# A minibinder at the edge of a MaoC family protein

The starting design is an 84-residue minibinder that lays its N-terminal strand alongside a strand of its target, a bacterial MaoC family protein, and rests its third helix on the neighbouring surface. All structures and binding outcomes here are computed predictions, not measurements.

Target sequence: MAEVIDVGFEAKVTVQVTDKMIQQFAELSGDHNPIHLNDEYASKTRFGRRIAHGMIVGALISRALVDGIGQGGIYLAQNMKFVNPVFVDDTIVITIKITGLRKEKGIATVETNVAKVNGDVVVKGDAVIMMSSTGPTGI

Starting binder: QEFEFNFEPLARKYLEDADPELYREVLRASRRFQRYMRRIGGKPEDYRLFRRLLVEALRRYKENGGDAELLRRDLKKIMRRFEQ

Co-folded model of the target and the binder:
């Protein structure tokens, strides 16, 4: 109960998705799809440029939840719809908003939406997290 | 790599029936805090600590019959803590 989180709490994280992040994610994940890594290949696609892995945005949502809500939470679920791509070096805004609390179980339902700074929607999503004081041990 | 909390819902929850100037004072303090944090490279835990202190101050306001001067004093103490 040290965290004074309630329904309606909202935080924003603004971050640039750099080529370095893309290279590091490809190495980490093993996802070497040339749409993310090869300029010539990407130039011939309907996107015309390299795009970030969609799951980089998911990783950044995870960071935003920790930064906004607090450390030690356990991710239980994440839904994401990918609406528009993120091009290399685009800046995105991740908005988290608590929409529901089950205080007896320490569970929060969180809206997790992402847009580019120009307003283009990147992700519509939501998450369920277990907050730190009652976290499960089944990982 | 910018970080921002929206304190309007919190202020609205506790100050809905208060003098509108008091509501504006709380939001002004929160904006001053966040400008200072951006200037010095403040970390997410600083924002979360400010949120906790602000909630405690707003709760004390309500628990003391809507004592506006208590809240103003508490806000000054909070701001001094971060701007020192």
């Amino acid at each position: 109960m040290a965290e004074v989180i309630d329904v309606g709490f909202e935080a924003k994280v603004t971050v640039q998705v750099t080529d370095k992040m893309i290279q590091q994610f490809a190495e980490l994940s093993g996802d070497h799809n040339p749409i993310h890594l090869n300029d010539e290949y990407a130039s011939k696609t309907r996107f015309g440029r390299r795009i970030a892995h969609g799951m980089i945005v998911g990783a950044l949502i995870s960071r935003a939840l920790v930064d906004g809500i607090g450390q030690g939470g356990i991710y239980l679920a994440q839904n994401m719809k990918f609406v528009n791509p993120v091009f290399v070096d685009d800046t995105i805004v991740i908005t988290i908003k608590i929409t529901g609390l089950r205080k007896e179980k320490g569970i929060a339902t969180v809206e997790t939406n992402v847009a580019k700074v120009n307003g283009d929607v990147v992700v519509k999503g939501d998450a369920v997290i277990m907050m730190s004081s009652t976290g499960p041990t089944g990982i | 790599q910018e970080f921002e909390f929206n304190f309007e819902p919190l202020a609205r929850k506790y100050l809905e029936d208060a003098d509108p100037e008091l509501y504006r004072e709380v939001l002004r303090a929160s904006r001053r805090f966040q400008r200072y944090m951006r200037r010095i490279g403040g970390k997410p835990e600083d924002y979360r600590l400010f949120r906790r202190l602000l909630v405690e101050a707003l709760r004390r306001y309500k628990e003391n019959g809507g004592d506006a001067e208590l809240l103003r004093r508490d806000l000054k103490k909070i701001m001094r803590r971060f701007e020192q």

The binder's first six residues form backbone hydrogen bonds with target Glu10, Lys12 and Thr14. Helix 3 spans target Val4 and the stretch from Val66 to Gly70, where a helix ends, while helix 1 reaches target Asp6. Mutations are always in the binder, and each variant is made from and compared with the best design so far, called the reference.

## The paired strand and helix 3

Q: Binder Glu4 pairs its backbone with target Lys12, and Arg52 of helix 3 rests against target Val4. Does E4S/R52F leave predicted binding unchanged?

A: No, predicted binding goes down. Ser4 keeps the pairing and Phe52 touches target Met1 and Val4, but binder Arg51 loses contact with target Ile5. This variant alone cannot tell us which mutation is responsible.

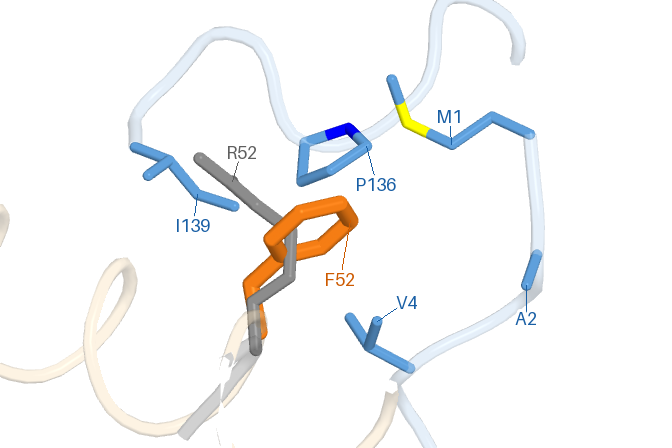
R52F near target Met1, Ala2 and Val4, with the old side chain gray, the new one orange and target residues blue. These views use one predicted model apiece and draw its polar contacts as dashes; the discussion ignores those that don't recur across predictions.

Q: In helix 3, Arg48 hydrogen-bonds to the backbone of target Val66 and Asp67 and lies against target Gly70, while Val55 touches target Val4. Does the R48H/V55I variant lose predicted affinity?

A: Yes, affinity is predicted to fall. His48 bonds to the backbone of target Asp67 and Gly68 instead, and Ile55 only grazes target Val4. Histidine may suit the carbonyls at a helix end less well than a long, positive arginine, but the two mutations' effects are not separated.

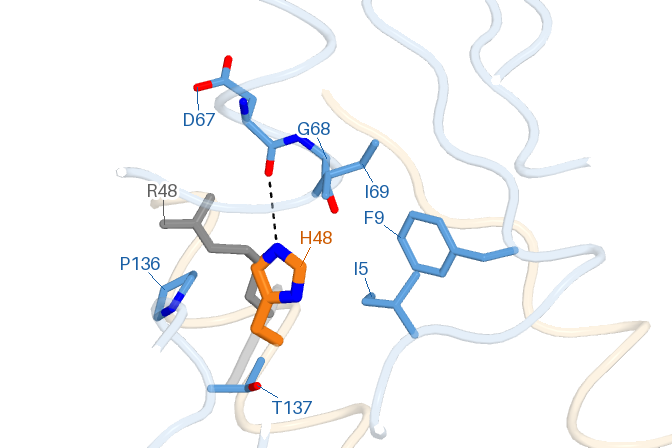
R48H beside target Asp67, Gly68 and Ile69.

Q: E4K reverses the charge of binder Glu4, the backbone partner of target Lys12. How is this variant expected to bind compared with the reference?

A: It is expected to bind far more weakly. No reliable bound arrangement emerges, so there are no new contacts to read. A plausible cause is repulsion between the new lysine and target Lys12.

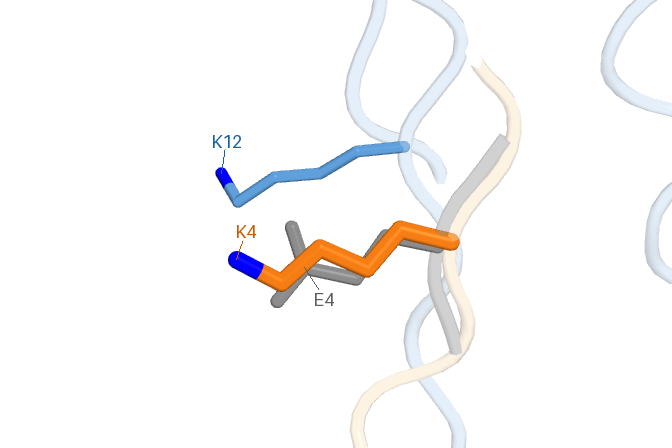
E4K beside target Lys12.

Q: Say we put E2T into the binder, where Glu2 pairs its backbone with target Thr14. Gain, loss, or no real change in predicted binding?

A: No real change is predicted, and the reference stays. Thr2 makes the same backbone bond, which needs no particular side chain.

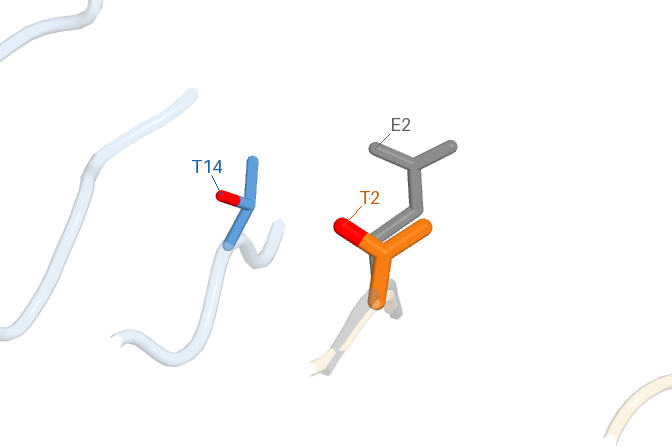
E2T beside target Thr14.

Q: Arg51 of helix 3 lies against target Ile5 and Phe9 and hydrogen-bonds to the backbone of target Gly68 and Ile69. Does R51L leave modelled binding unchanged?

A: No, modelled binding goes down. Leu51 touches target Val4 and Phe9, but its side chain cannot form hydrogen bonds. It may offer too little packing surface to repay what the arginine provided.

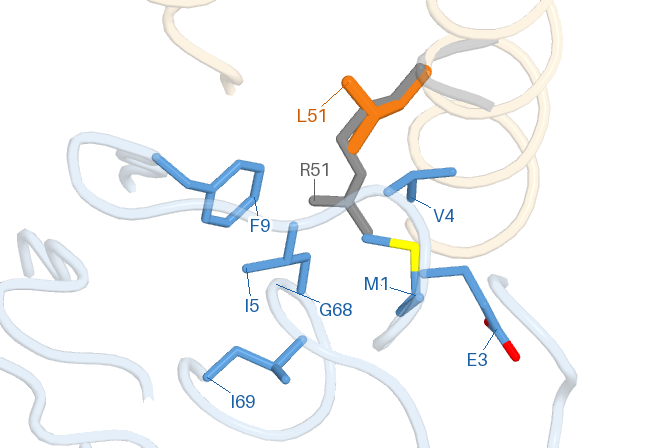
R51L among target Val4, Ile5, Phe9, Gly68 and Ile69.

## Around the end of the target helix

Q: Pro44 of binder helix 3 sits against target Asp67. Does the P44N variant lose predicted affinity?

A: Yes, predicted affinity is lost. Asn44 keeps that contact and even adds a hydrogen bond to it. Other contacts shift, with binder Phe5 leaving target Phe9 and binder Arg51 leaving target Ile5. Proline's rigidity may help position the helix, and a hydrogen bond that competes with water often earns little.

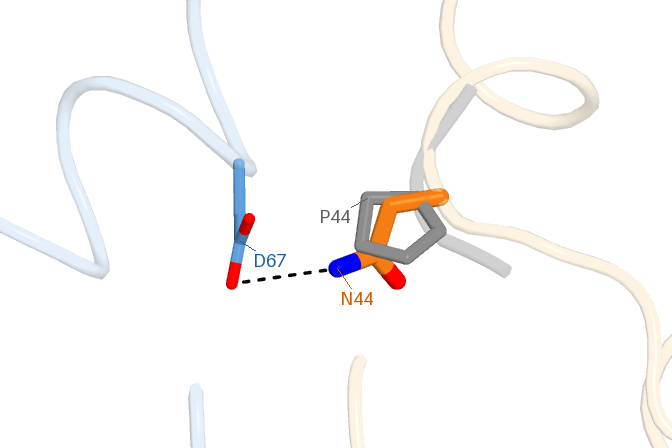
P44N beside target Asp67.

Q: Phe5 of the binder strand contacts target Phe9, Ala11 and Gly68. How is the F5I variant expected to bind compared with the reference?

A: It is expected to bind more tightly, and it becomes the reference. Ile5 touches only target Phe9, while binder Phe3 takes over target Ala11 and Gly68. Binder Arg51 moves its hydrogen bonding from target Gly68 and Ile69 to the backbone of target Val4. The smaller, β-branched isoleucine probably favors the strand conformation and leaves room for the neighbouring ring.

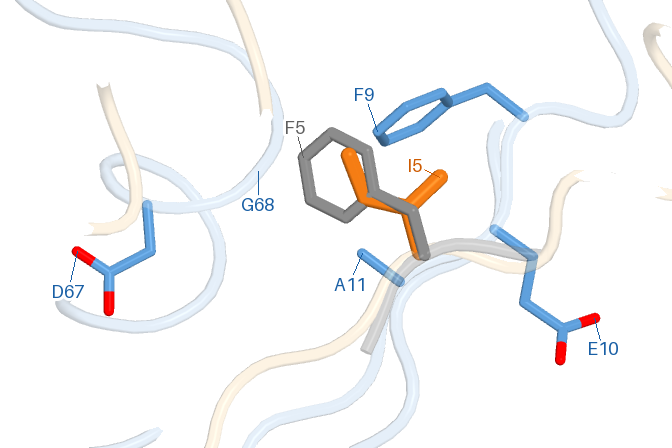
F5I near target Phe9, Ala11 and Gly68.

Q: Say we introduce R48A/R52G. Binder Arg48 still bonds to the backbone of target Val66 and Asp67, while binder Arg52 now just brushes target Val4 and Thr137. Gain, loss, or no real change in predicted binding?

A: A large predicted loss, with no dependable placement of the binder. Alanine cannot make arginine's side-chain hydrogen bonds, and glycine tends to destabilize helices. Either or both could be the cause.

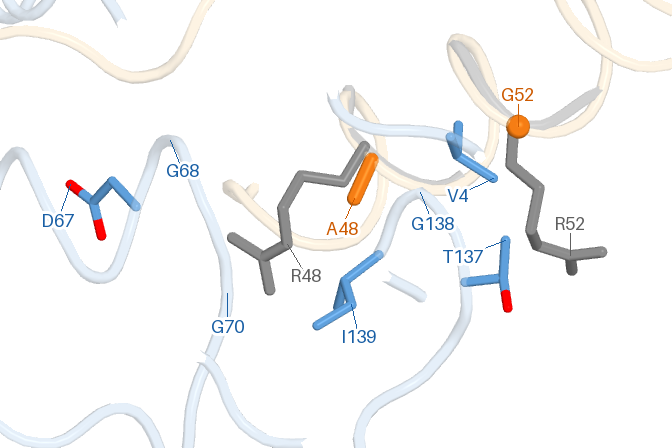
R48A/R52G laid onto the reference's pose, near target Val4, Asp67, Gly70 and Thr137.

## The binder's periphery and the patch around target Val4

Q: Tyr36 of binder helix 2 has no lasting contact with the target. Does Y36F leave predicted binding unchanged?

A: Yes, predicted binding is essentially unchanged, and the variant is not adopted. Phe36 also stays off the interface, so the hydroxyl appears dispensable.

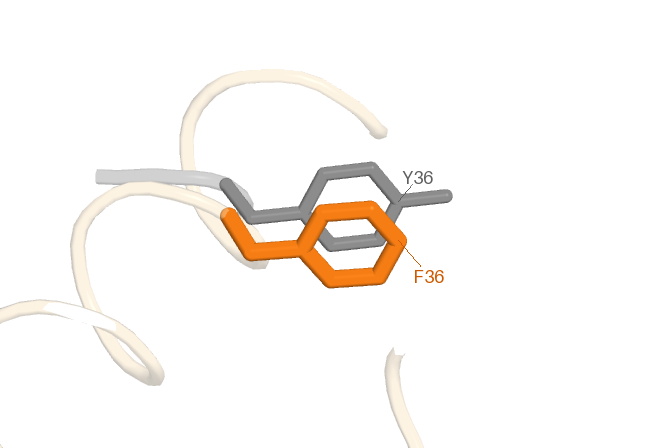
Y36F, with no target residue close enough to draw.

Q: Binder Glu2 pairs with target Thr14, while Ala18, in a binder loop, makes no regular target contact. Does the E2T/A18D variant lose predicted affinity?

A: No, predicted affinity is preserved, and the reference stands. Thr2 maintains the backbone pairing, and Asp18 finds no steady partner on the target.

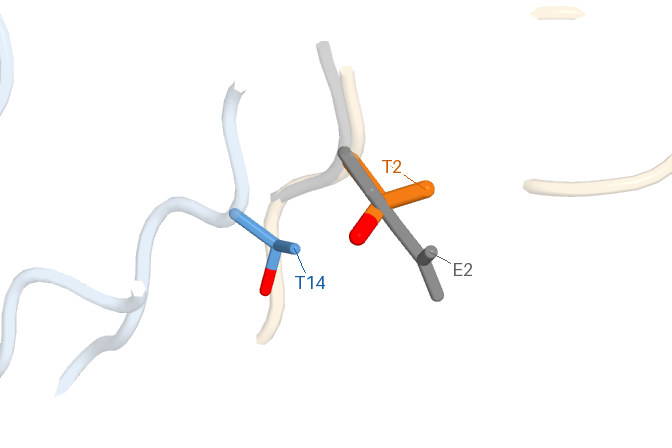
E2T next to target Thr14.

Q: Binder Arg51 now bonds to the backbone of target Val4 and touches target Phe9, while binder Tyr36 lies off the interface. How is Y36F/R51Y expected to bind compared with the reference?

A: It is expected to bind far more tightly, and both mutations join F5I in the reference. Tyr51 lies against target Met1, Val4 and Phe9. Binder Arg48 also gains target Met1, and binder Arg52 settles onto target Val4. Since Y36F alone made no real difference, the credit goes to R51Y. Its broad aromatic ring probably covers this hydrophobic patch better than arginine or leucine, although leucine was tried before F5I.

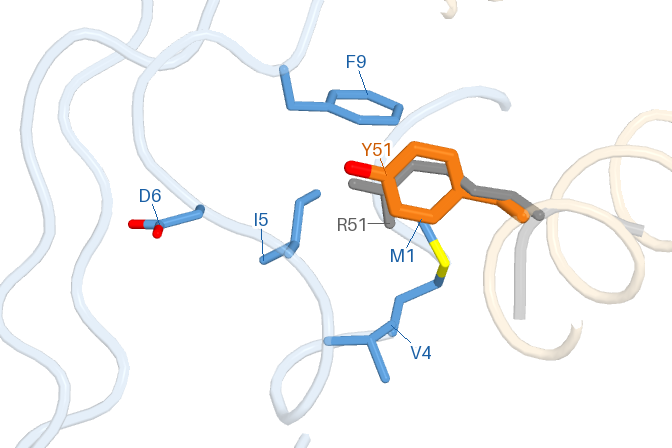
R51Y among target Met1, Val4 and Phe9.

## Helices 1 and 3 and a binder loop

Q: Say we make K13H/V55L. Lys13 of helix 1 forms a salt bridge with target Asp6, and Val55 of helix 3 rests on target Val4. Gain, loss, or no real change in predicted binding?

A: A large predicted loss. His13 has no stable target contact, and Leu55 only skims target residues Glu3 to Asp6. Binder Tyr14 picks up a hydrogen bond to target Asp6, but binder Tyr51 loses target Met1 and Val4. The missing salt bridge, crowding by the larger leucine, or both may be to blame.

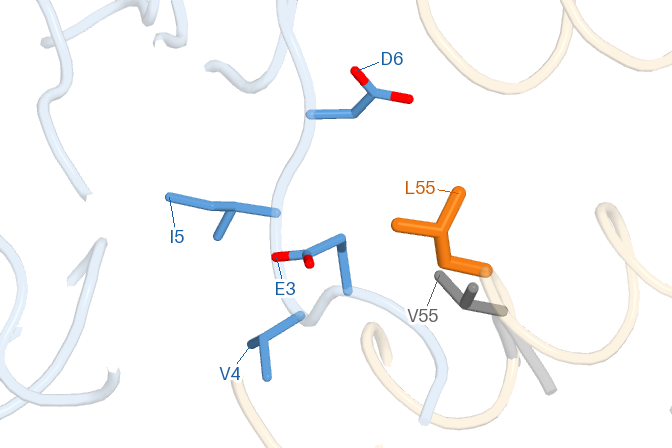
V55L near target Glu3, Val4, Ile5 and Asp6.

Q: Pro9 of helix 1 sits against target Gly8, and Pro44 of helix 3 against target Asp67. Does P9I/P44N leave computed binding unchanged?

A: No, computed binding drops sharply, and the complex is too uncertain to show contacts. P44N was already unfavorable alone in the starting design. The larger drop suggests that P9I adds harm, perhaps because isoleucine fits poorly against the target's glycine backbone.

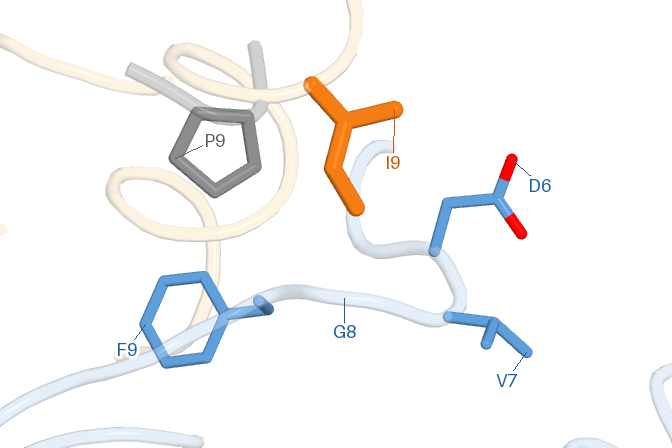
P9I laid onto the reference's pose, near target Val7, Gly8 and Phe9.

Q: Asp19 lies in a binder loop without persistent target contact. Does the D19N variant lose predicted affinity?

A: No, predicted affinity holds, and the reference is kept. Asn19 does not engage the target either, so this charge seems to matter little.

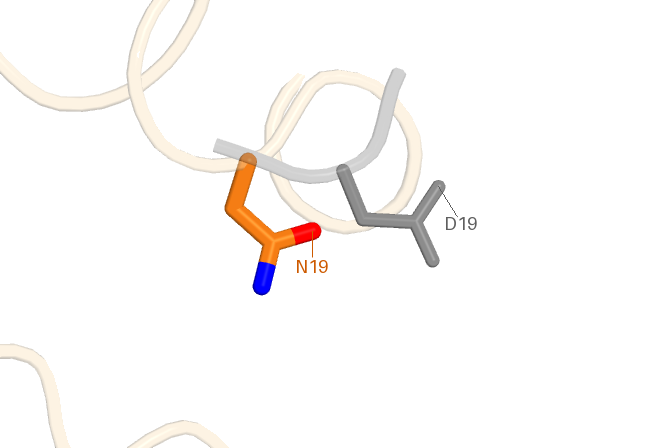
D19N, with no target residue near enough to show.

## The strand's side chains and the binder's helical body

Q: Phe3 of the binder strand contacts target Ala11, Val13, Asp67 and Gly68, and binder Pro44 also touches target Asp67. How is F3N/P44N expected to bind compared with the reference?

A: It is expected to bind far more weakly. Asn3 makes only glancing contact with target Lys12, Val13 and Asp67, while Asn44 again hydrogen-bonds to target Asp67. A small polar side chain probably cannot fill the space between the target's strand and helix, though P44N may share the blame.

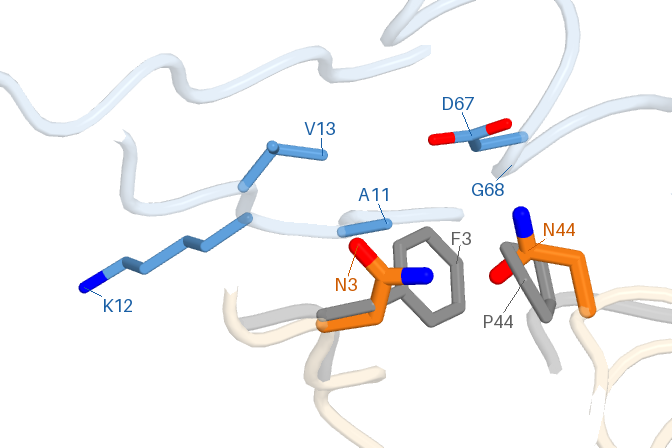
F3N/P44N near target Ala11, Val13, Asp67 and Gly68.

Q: Say we build in E2T/E4S, replacing the glutamates paired with target Thr14 and Lys12. Gain, loss, or no real change in predicted binding?

A: No real change is predicted, so the reference remains. Both backbone bonds persist. Position 4 apparently needs no negative charge, even though lysine fares badly there. This also points to R52F as the likelier problem in E4S/R52F, although the reference has since changed.

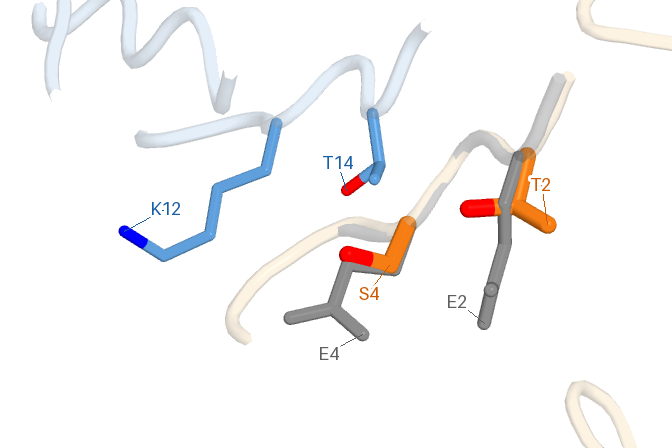
E2T/E4S beside target Lys12 and Thr14.

Q: Ser30 of binder helix 2 makes no sustained contact with the target. Does S30A leave predicted binding unchanged?

A: Yes, predicted binding is about the same, and the mutation is not kept. Ala30 also stays clear of the target, and alanine's greater helix propensity brings no evident benefit.

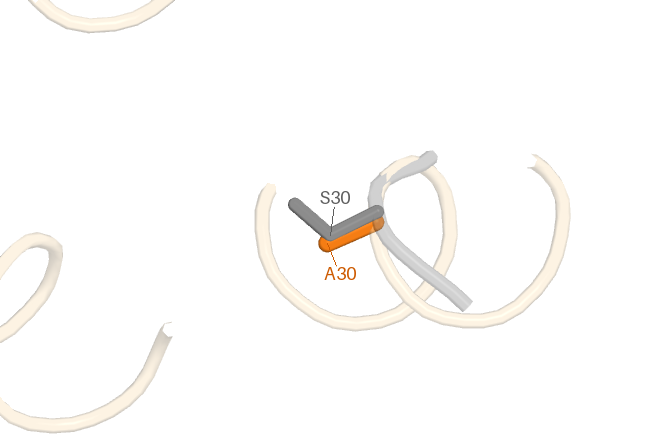
S30A, with no target residue within drawing range.

## The whole interface

The best design carries F5I/Y36F/R51Y and is predicted to bind far more tightly than the starting design, with a confidently modelled interface.

Final binder: QEFEINFEPLARKYLEDADPELYREVLRASRRFQRFMRRIGGKPEDYRLFYRLLVEALRRYKENGGDAELLRRDLKKIMRRFEQ

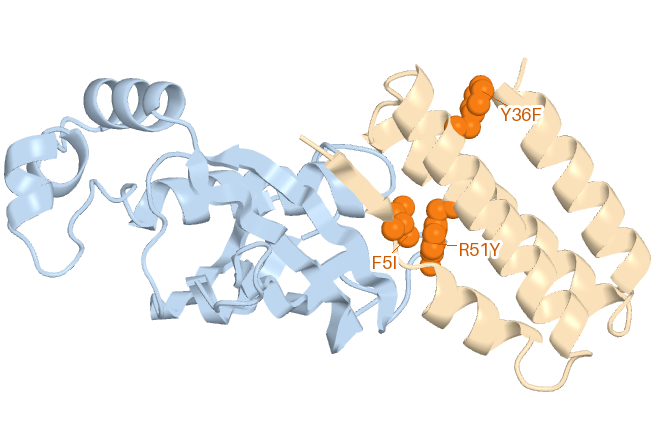
The final complex, with the target pale blue, the binder pale orange and the side chains changed by F5I/Y36F/R51Y as orange spheres.

The predictions favor a binder strand that pairs with target Glu10, Lys12 and Thr14. Binder positions 2 and 4 work through their backbones and accept threonine and serine respectively. The strand's packing is best served by a large hydrophobic ring at position 3 and the more compact isoleucine at position 5.

On helix 3, they favor tyrosine at position 51, covering target Met1, Val4 and Phe9, and proline at position 44. They also support keeping binder Arg48 at the end of the target helix, binder Arg52 and Val55 on target Val4, binder Pro9 on target Gly8 and binder Lys13 opposite target Asp6, although these five were changed only in double mutants.

The predictions argue against lysine at binder position 4, leucine at 51 and asparagine at 44 and, less directly, against a small polar residue at 3 or glycine at 52. The mutations tried off the interface, at binder positions 18, 19, 30 and 36, make little predicted difference.